# Mutating a minibinder against a SUKH-3 domain protein

The target, a SUKH-3 domain containing protein from Streptomycetaceae: MLSRHAPDDVPHAVFPAAIEAWAEFGGLSFDLSGAGRELARTPFLLDPICGLHLPRTLADLSRALDSRVAPLGEERYGQALLAIDEAGRVFSLDHTGEWFLGADLDQAVTTLVLGTRPERLRTVADAV

The starting binder, 63 residues long: SEERRRINRERSVSSIGSFVYIFRAAKREITEETIDKLYEELNKHFGVLTKEEVKKLVKEYQQ

Co-folded model of the target and the binder:
């Protein structure tokens, strides 16, 4: 599929969880503010357009997770990148680190909408 | 610099290819509104293509 209709230099992985997320939630904007359950809520956008310029960032996350990742959106008008992996897990990446938002997109959206504190991602090296 | 502009142009073109491919894979319609958003993102980060150049490249990738 990817090689049939993509230029040879398209750097983003394409897999079922990403396709479903892009189809179901692509282009949805959530203009949130104010206090959440544990954190202030901030605006976010579910649209892969937001992450197309960051193939190296996504590749780095892919290596850390040992899983292919795809762009999903952004938080805080681009201060954080949202990504989804092959298992459907959703992550947020910003200057403070990588954060696990949910095991699927519904859980991740719930985390963001309610303002629940996400879990910081640990690398394989940290487990040694 | 001229080298930075060249690199940014290549990155912009690659992003446009990803856009077309991702939207086709998801069966999402490519509209003027989605192309406008693509242009704004590329302009914000790279600033080397005009909107007309972006539109032209989207059309080329759709073929």
């Amino acid at each position: 599929m990817l090689s049939r209709h993509a230029p040879d230099d398209v750097p983003h992985a394409v897999f079922p969880a990403a396709i479903e997320a892009w189809a179901e939630f692509g282009g949805l904007s959530f203009d949130l503010s104010g206090a959440g359950r544990e954190l202030a809520r901030t605006p976010f956008l579910l649209d892969p357009i937001c992450g197309l310029h960051l193939p190296r960032t996504l590749a780095d996350l892919s290596r850390a997770l040992d899983s292919r990742v795809a762009p999903l959106g952004e938080e805080r008008y681009g201060q954080a990148l949202l990504a989804i992996d092959e298992a459907g897990r959703v992550f947020s990446l910003d200057h403070t680190g990588e954060w696990f938002l949910g095991a699927d997109l519904d859980q991740a959206v719930t985390t963001l909408v309610l303002g629940t504190r996400p879990e910081r991602l640990r690398t394989v090296a940290d487990a040694v | 610099s001229e080298e930075r502009r060249r690199i940014n142009r290549e990155r912009s073109v690659s992003s446009i290819g990803s856009f077309v491919y991702i939207f086709r894979a998801a069966k999402r319609e490519i509209t003027e509104e989605t192309i406008d958003k693509l242009y704004e993102e590329l302009n914000k980060h790279f600033g080397v293509l005009t909107k007309e150049e972006v539109k032209k490249l989207v059309k080329e990738y759709q073929q």

The target site includes nonpolar side chains (Val14, Ile19, Trp22, Ala23, Pro48, Ile49, Leu52) and a loop histidine, His53, that can both pack and hydrogen-bond. The binder meets it with helix 1, helix 2 and the loop between them.

All structures here are predicted, and every binding outcome is computed from them rather than measured. Each variant is made from the parent sequence, meaning the best design so far. Residues are the binder's unless marked as the target's.

## Variant 1

Q: Phe19 in helix 1 rests on target Ile49, and loop residue Arg28 on target Ala23 and Gly26. What do Phe19Met and Arg28Thr do?

A: The variant is predicted to bind far worse and has no reliable pose. Losing the aromatic ring or shortening the loop side chain could each cost packing.

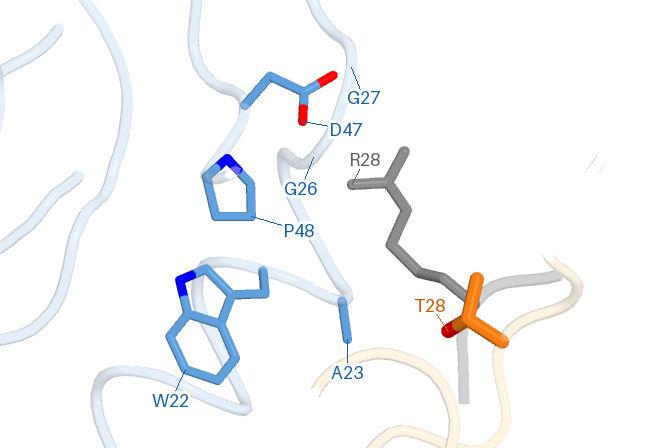
Arg28Thr overlaid on the parent's pose, with the old side chain gray, the new one orange and target residues, including Trp22, Ala23 and Gly26, blue. Throughout, dashed lines are the polar contacts of just the one model drawn; some don't hold up in repeat predictions, and the text doesn't count them.

## Variant 2

Q: Ala25 in helix 1 sits against target Ile19, while Leu38 in helix 2 grazes target Ile49 and Leu52. How do Ala25Lys and Leu38Gly fare?

A: By the model, binding is much less likely, and the binder's placement is uncertain. Lysine may suit the nonpolar patch poorly, and glycine may loosen helix 2.

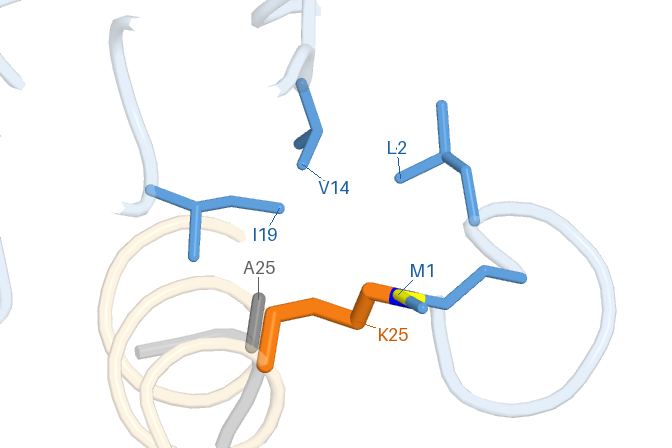
Ala25Lys overlaid on the parent's pose, near target Val14 and Ile19.

## Variant 3

Q: Ser15 in helix 1 hydrogen-bonds to the backbone of target Leu52. His45 in helix 2 packs and hydrogen-bonds with target His53. What follows from Ser15Tyr and His45Thr?

A: Predicted binding is far worse, with no dependable pose. Tyrosine may be too bulky, and threonine too short to replace the histidine ring.

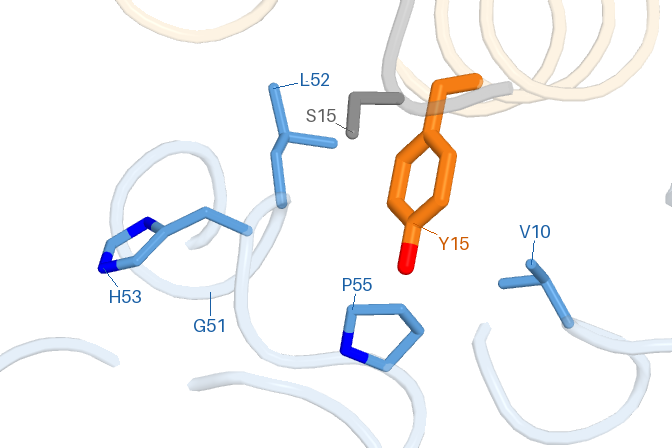
Ser15Tyr beside target Leu52 and His53.

## Variant 4

Q: Phe19 lies against target Ile49, and Lys37 in helix 2 brushes target Asp47 and Ile49. What happens with Phe19Ile and Lys37Glu?

A: This pair is much less likely to bind, by the model, which cannot place it confidently. Isoleucine may not reproduce the ring's fit, and glutamate could repel target Asp47.

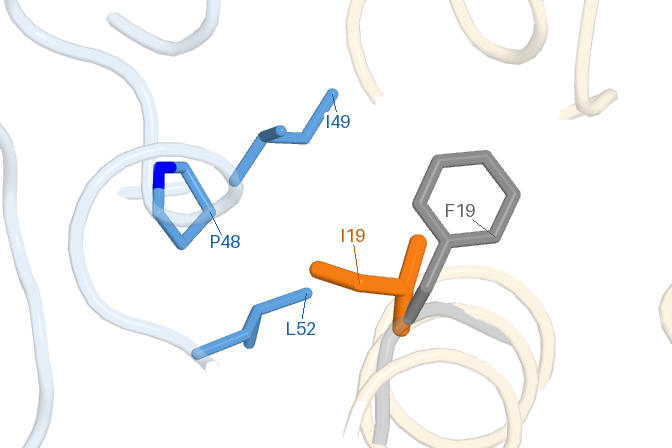
Phe19Ile overlaid on the parent's pose, near target Pro48, Ile49 and Leu52.

## Variant 5

Q: Ser15 bonds to the backbone of target Leu52, and Leu38 lightly touches target Ile49 and Leu52. What about Ser15Arg with Leu38Lys?

A: The variant is predicted to bind far worse, and no clear pose emerges. Long, charged side chains probably fit badly beside these hydrophobic residues, though either mutation could be responsible.

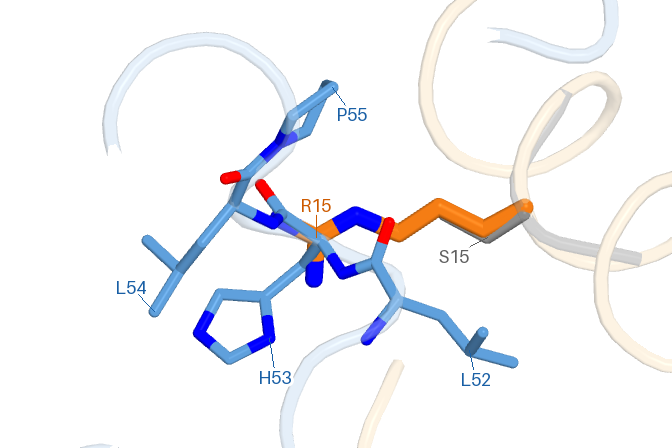
Ser15Arg overlaid on the parent's pose, near target Leu52 and His53.

## Variant 6

Q: In helix 1, Ser18 skims target Val10, Pro11, His12 and Leu52, and Tyr21 leans on target Val14. What do Ser18Met and Tyr21Ser do?

A: Binding is predicted to be worse, with the pose unresolved. Methionine may crowd the interface, while serine offers the valine little nonpolar surface.

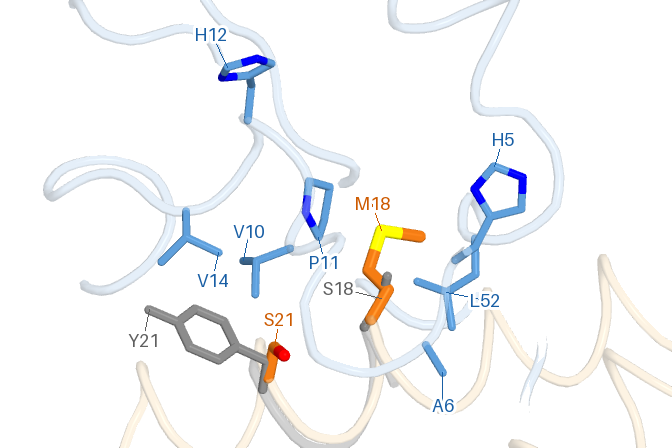
Ser18Met and Tyr21Ser with target Val10, His12, Val14 and Leu52.

## Variant 7

Q: Phe23 in helix 1 and Glu41 in helix 2 both contact target Ile49, and Glu41 lies near the like-charged target Glu74. How do Phe23Tyr and Glu41His fare?

A: The variant is predicted to bind better and becomes the parent sequence. Tyr23 keeps the old contact. His41 packs against target Ile49, Cys50 and His53, and hydrogen-bonds to the target's Ile49 backbone and His53. These contacts and the relief of charge repulsion plausibly explain the gain, although neither mutation is tested alone.

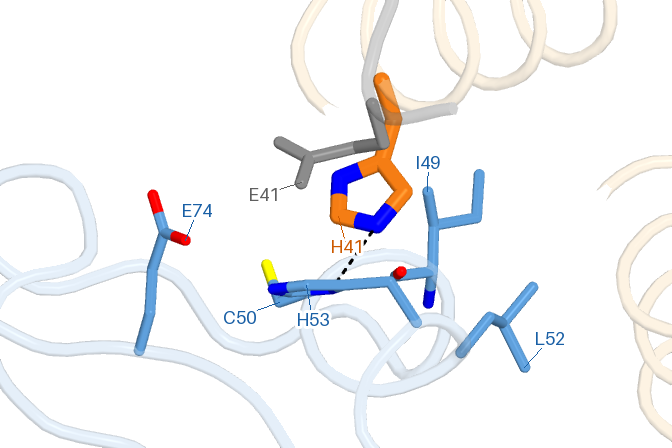
Glu41His among target Ile49, Cys50, His53 and Glu74.

## Variant 8

Q: Ser15 bonds to the backbone of target Leu52. Arg28 lies on target Ala23 and Gly26, hydrogen-bonding to the latter's backbone. What comes of Ser15Ala and Arg28Ile?

A: By the model, binding is more likely, and both mutations join the parent sequence. Ala15 nestles against target Leu52 and Ile28 against target Trp22. Leu38 now packs against target Ile49, and Tyr61 against target Pro7. Nonpolar packing seems to compensate for the lost hydrogen bonds.

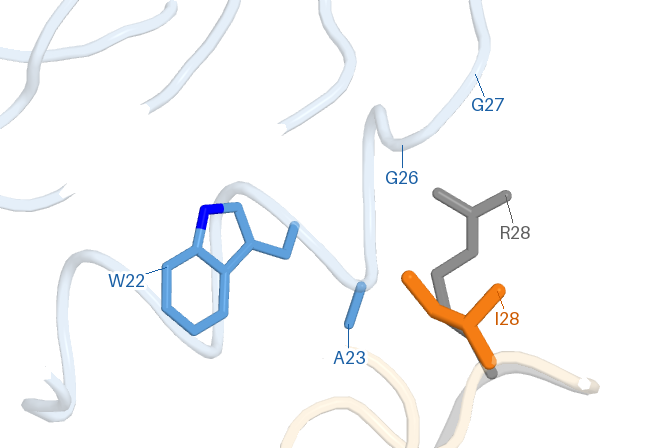
Arg28Ile beside target Trp22, Ala23 and Gly26.

## Variant 9

Q: Ile22 in helix 1 fits against target Trp22 and Pro48, while His41 engages target Ile49, Cys50 and His53. What do Ile22Tyr and His41Trp do?

A: Predicted binding is far worse, and the binder finds no convincing position. Both mutations enlarge side chains that are already packed, so crowding is a likely cause.

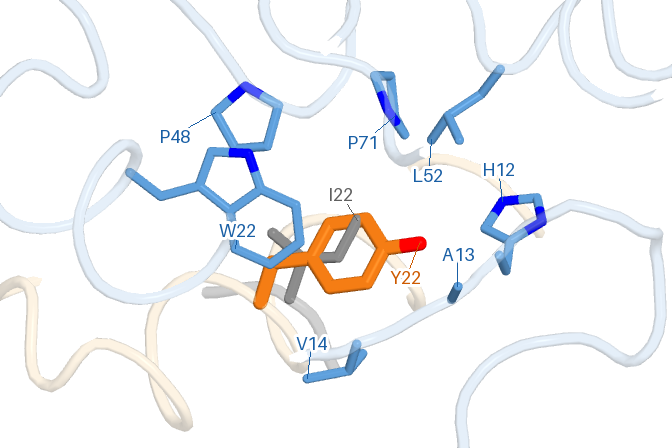
Ile22Tyr with target Trp22, Pro48 and Leu52.

## Variant 10

Q: His45 packs and hydrogen-bonds with target His53, and Tyr61 in helix 3 rests on target Pro7. What follows from His45Gly and Tyr61Ile?

A: The model makes this variant much less likely to bind. Gly45 hardly reaches target His53, and Ile61 has no stable contact. His41 loses its hydrogen bonds to the target, as does Arg11 to the backbone of target His53. Glycine may unsettle this whole region.

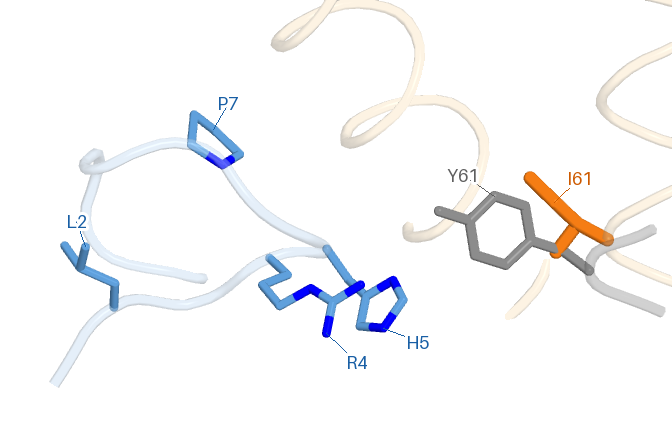
Tyr61Ile near target His5 and Pro7.

## Variant 11

Q: Ser14 in helix 1 has no lasting target contact in this parent, whereas His41 bonds to the target's Ile49 backbone and His53. How do Ser14Asp and His41Ser fare?

A: The variant is predicted to bind worse. Asp14 sits near target Asp9, Ser41 only grazes target Ile49, and Tyr61 leaves target Pro7. Both charge repulsion and the missing histidine contacts could contribute.

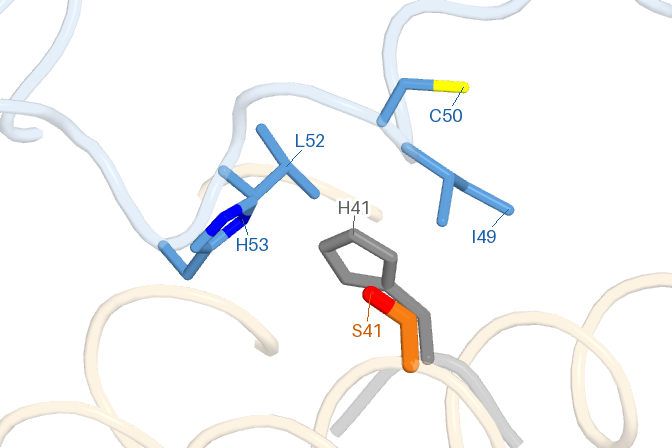
His41Ser beside target Ile49, Cys50 and His53.

## Variant 12

Q: Tyr21 packs against target Val14, while Arg4 in helix 1 and Asn43 in helix 2 make no consistent target contact. What about Arg4Gln, Tyr21Ile and Asn43Asp?

A: Predicted binding is better, and all three pass into the parent sequence. Ile21 only brushes target Val14, and Gln4 and Asp43 gain no steady partner. Arg11 loses its bond to the backbone of target His53, and Tyr61 its contact with target Pro7. The contacts do not explain this gain.

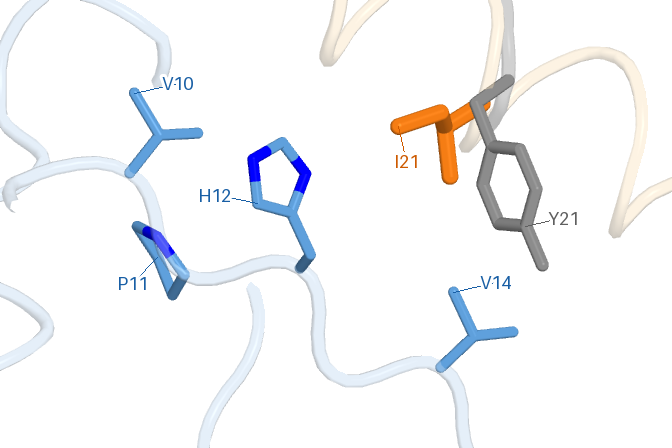
Tyr21Ile near target His12 and Val14.

## Variant 13

Q: Ser18 lightly touches target Val10, His12 and Leu52, and Ile28 lies on target Trp22. What do Ser18Asp and Ile28Arg do?

A: By the model, binding is about as likely as before, so the parent sequence stays. Asp18 skims target Leu52, and Arg28 recovers its contacts with target Ala23 and Gly26. Arg11 regains its hydrogen bond, but Tyr23 comes off target Ile49. Gains and losses may cancel.

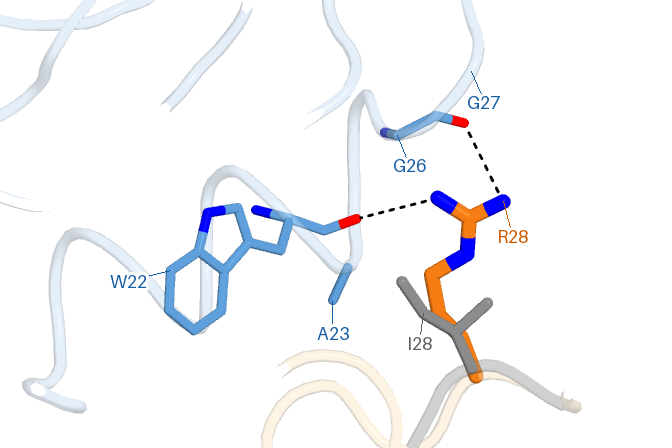
Ile28Arg with target Trp22, Ala23 and Gly26.

## Variant 14

Q: Ala25 sits against target Ile19, and Lys37 just reaches target Asp47 and Ile49. What happens with Ala25Ile and Lys37Arg?

A: The variant is predicted to bind far worse. The binder shifts, with Ile25 meeting target Val14 and Arg37 forming a salt bridge with target Asp47. Lys44 bonds to the backbone of target Tyr77, and Leu57 contacts target Leu2. Extra bulk at position 25 may force a poorer overall fit despite these new contacts.

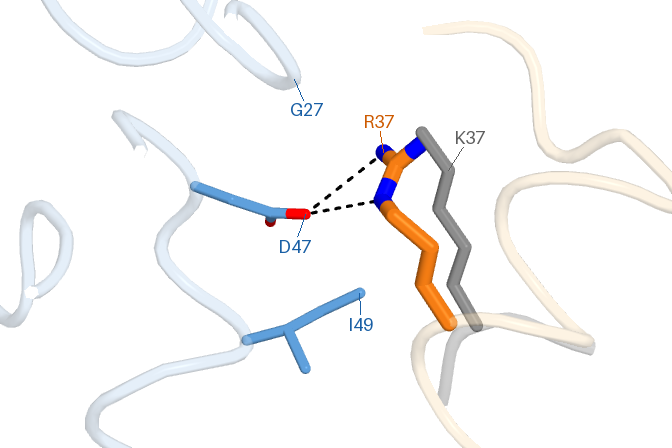
Lys37Arg beside target Asp47 and Ile49.

## Variant 15

Q: Ala26 in helix 1 tucks against target Trp22 and Ala23, and His45 against target His53. How do Ala26Ile and His45Leu fare?

A: Binding is much less likely, by the model, with no trustworthy pose. Isoleucine may overfill the alanine's space, and leucine lacks histidine's flat ring.

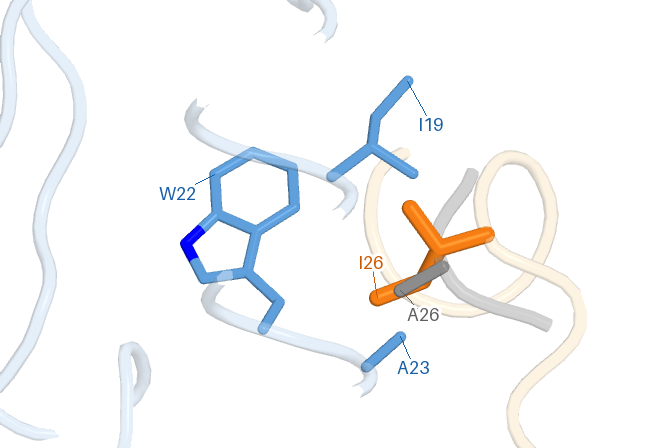
Ala26Ile overlaid on the parent's pose, near target Ile19, Trp22 and Ala23.

## Variant 16

Q: Ala15 contacts target Leu52, and Phe46 in helix 2 leans on target His53. What comes of Ala15Lys and Phe46Tyr?

A: Predicted binding is far worse, and the pose is undetermined. As with tyrosine and arginine, size at position 15 is a likely problem, though the added hydroxyl at 46 may also matter.

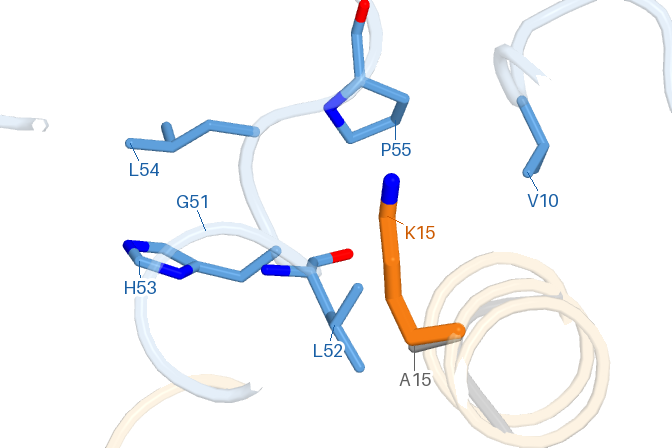
Ala15Lys overlaid on the parent's pose, near target Leu52 and His53.

## Variant 17

Q: Ser18 grazes target Val10, His12 and Leu52, while Ala26 packs against target Trp22 and Ala23. What do Ser18Ala and Ala26Phe do?

A: The model rates this variant much less likely to bind and cannot settle its position. Ser18Ala changes size little, so a clash between Phe26 and the target helix seems the likelier cause.

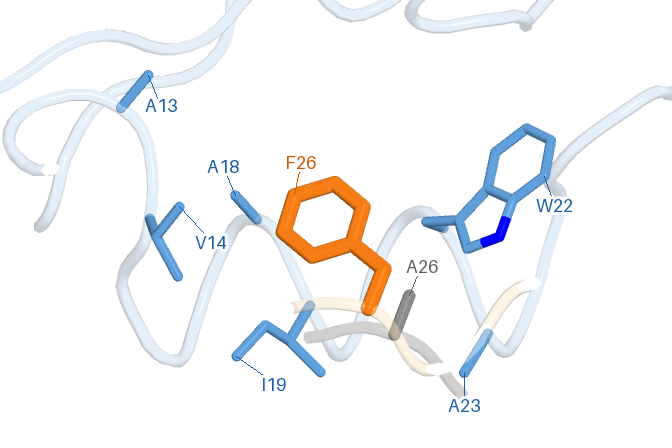
Ala26Phe with target Ile19, Trp22 and Ala23.

## What this target wants from a binder

The best design is variant 12, which is predicted to bind far better than the start. It carries Arg4Gln, Ser15Ala, Tyr21Ile, Phe23Tyr, Arg28Ile, Glu41His and Asn43Asp, and its interface is modelled with confidence.

Its sequence: SEEQRRINRERSVSAIGSFVIIYRAAKIEITEETIDKLYEHLDKHFGVLTKEEVKKLVKEYQQ

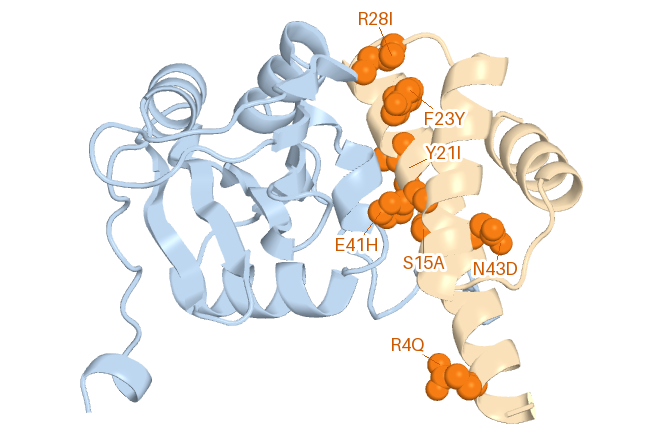
The final complex, with the target pale blue, the binder pale orange and side chains that differ from the start as orange spheres.

The predictions favor a mostly nonpolar face on helix 1. Small alanines at 15, 25 and 26 fit against target Leu52, Ile19 and the Trp22/Ala23 pair, respectively. Aromatic Phe19 and Tyr23 cover target Ile49, and Ile22 meets target Trp22 and Pro48. Loop position 28 appears to accept either isoleucine or arginine.

On helix 2, they favor Leu38 against target Ile49 and the rings of His41, His45 and Phe46 around target His53, with His41 supplying hydrogen bonds as well as packing.

They disfavor larger side chains at 15, 22, 25 and 26, replacing Phe19, Leu38, His41 or His45, and acidic residues near target Asp9, Asp47 or Glu74. Because every variant combines mutations, these preferences for single positions remain inferences.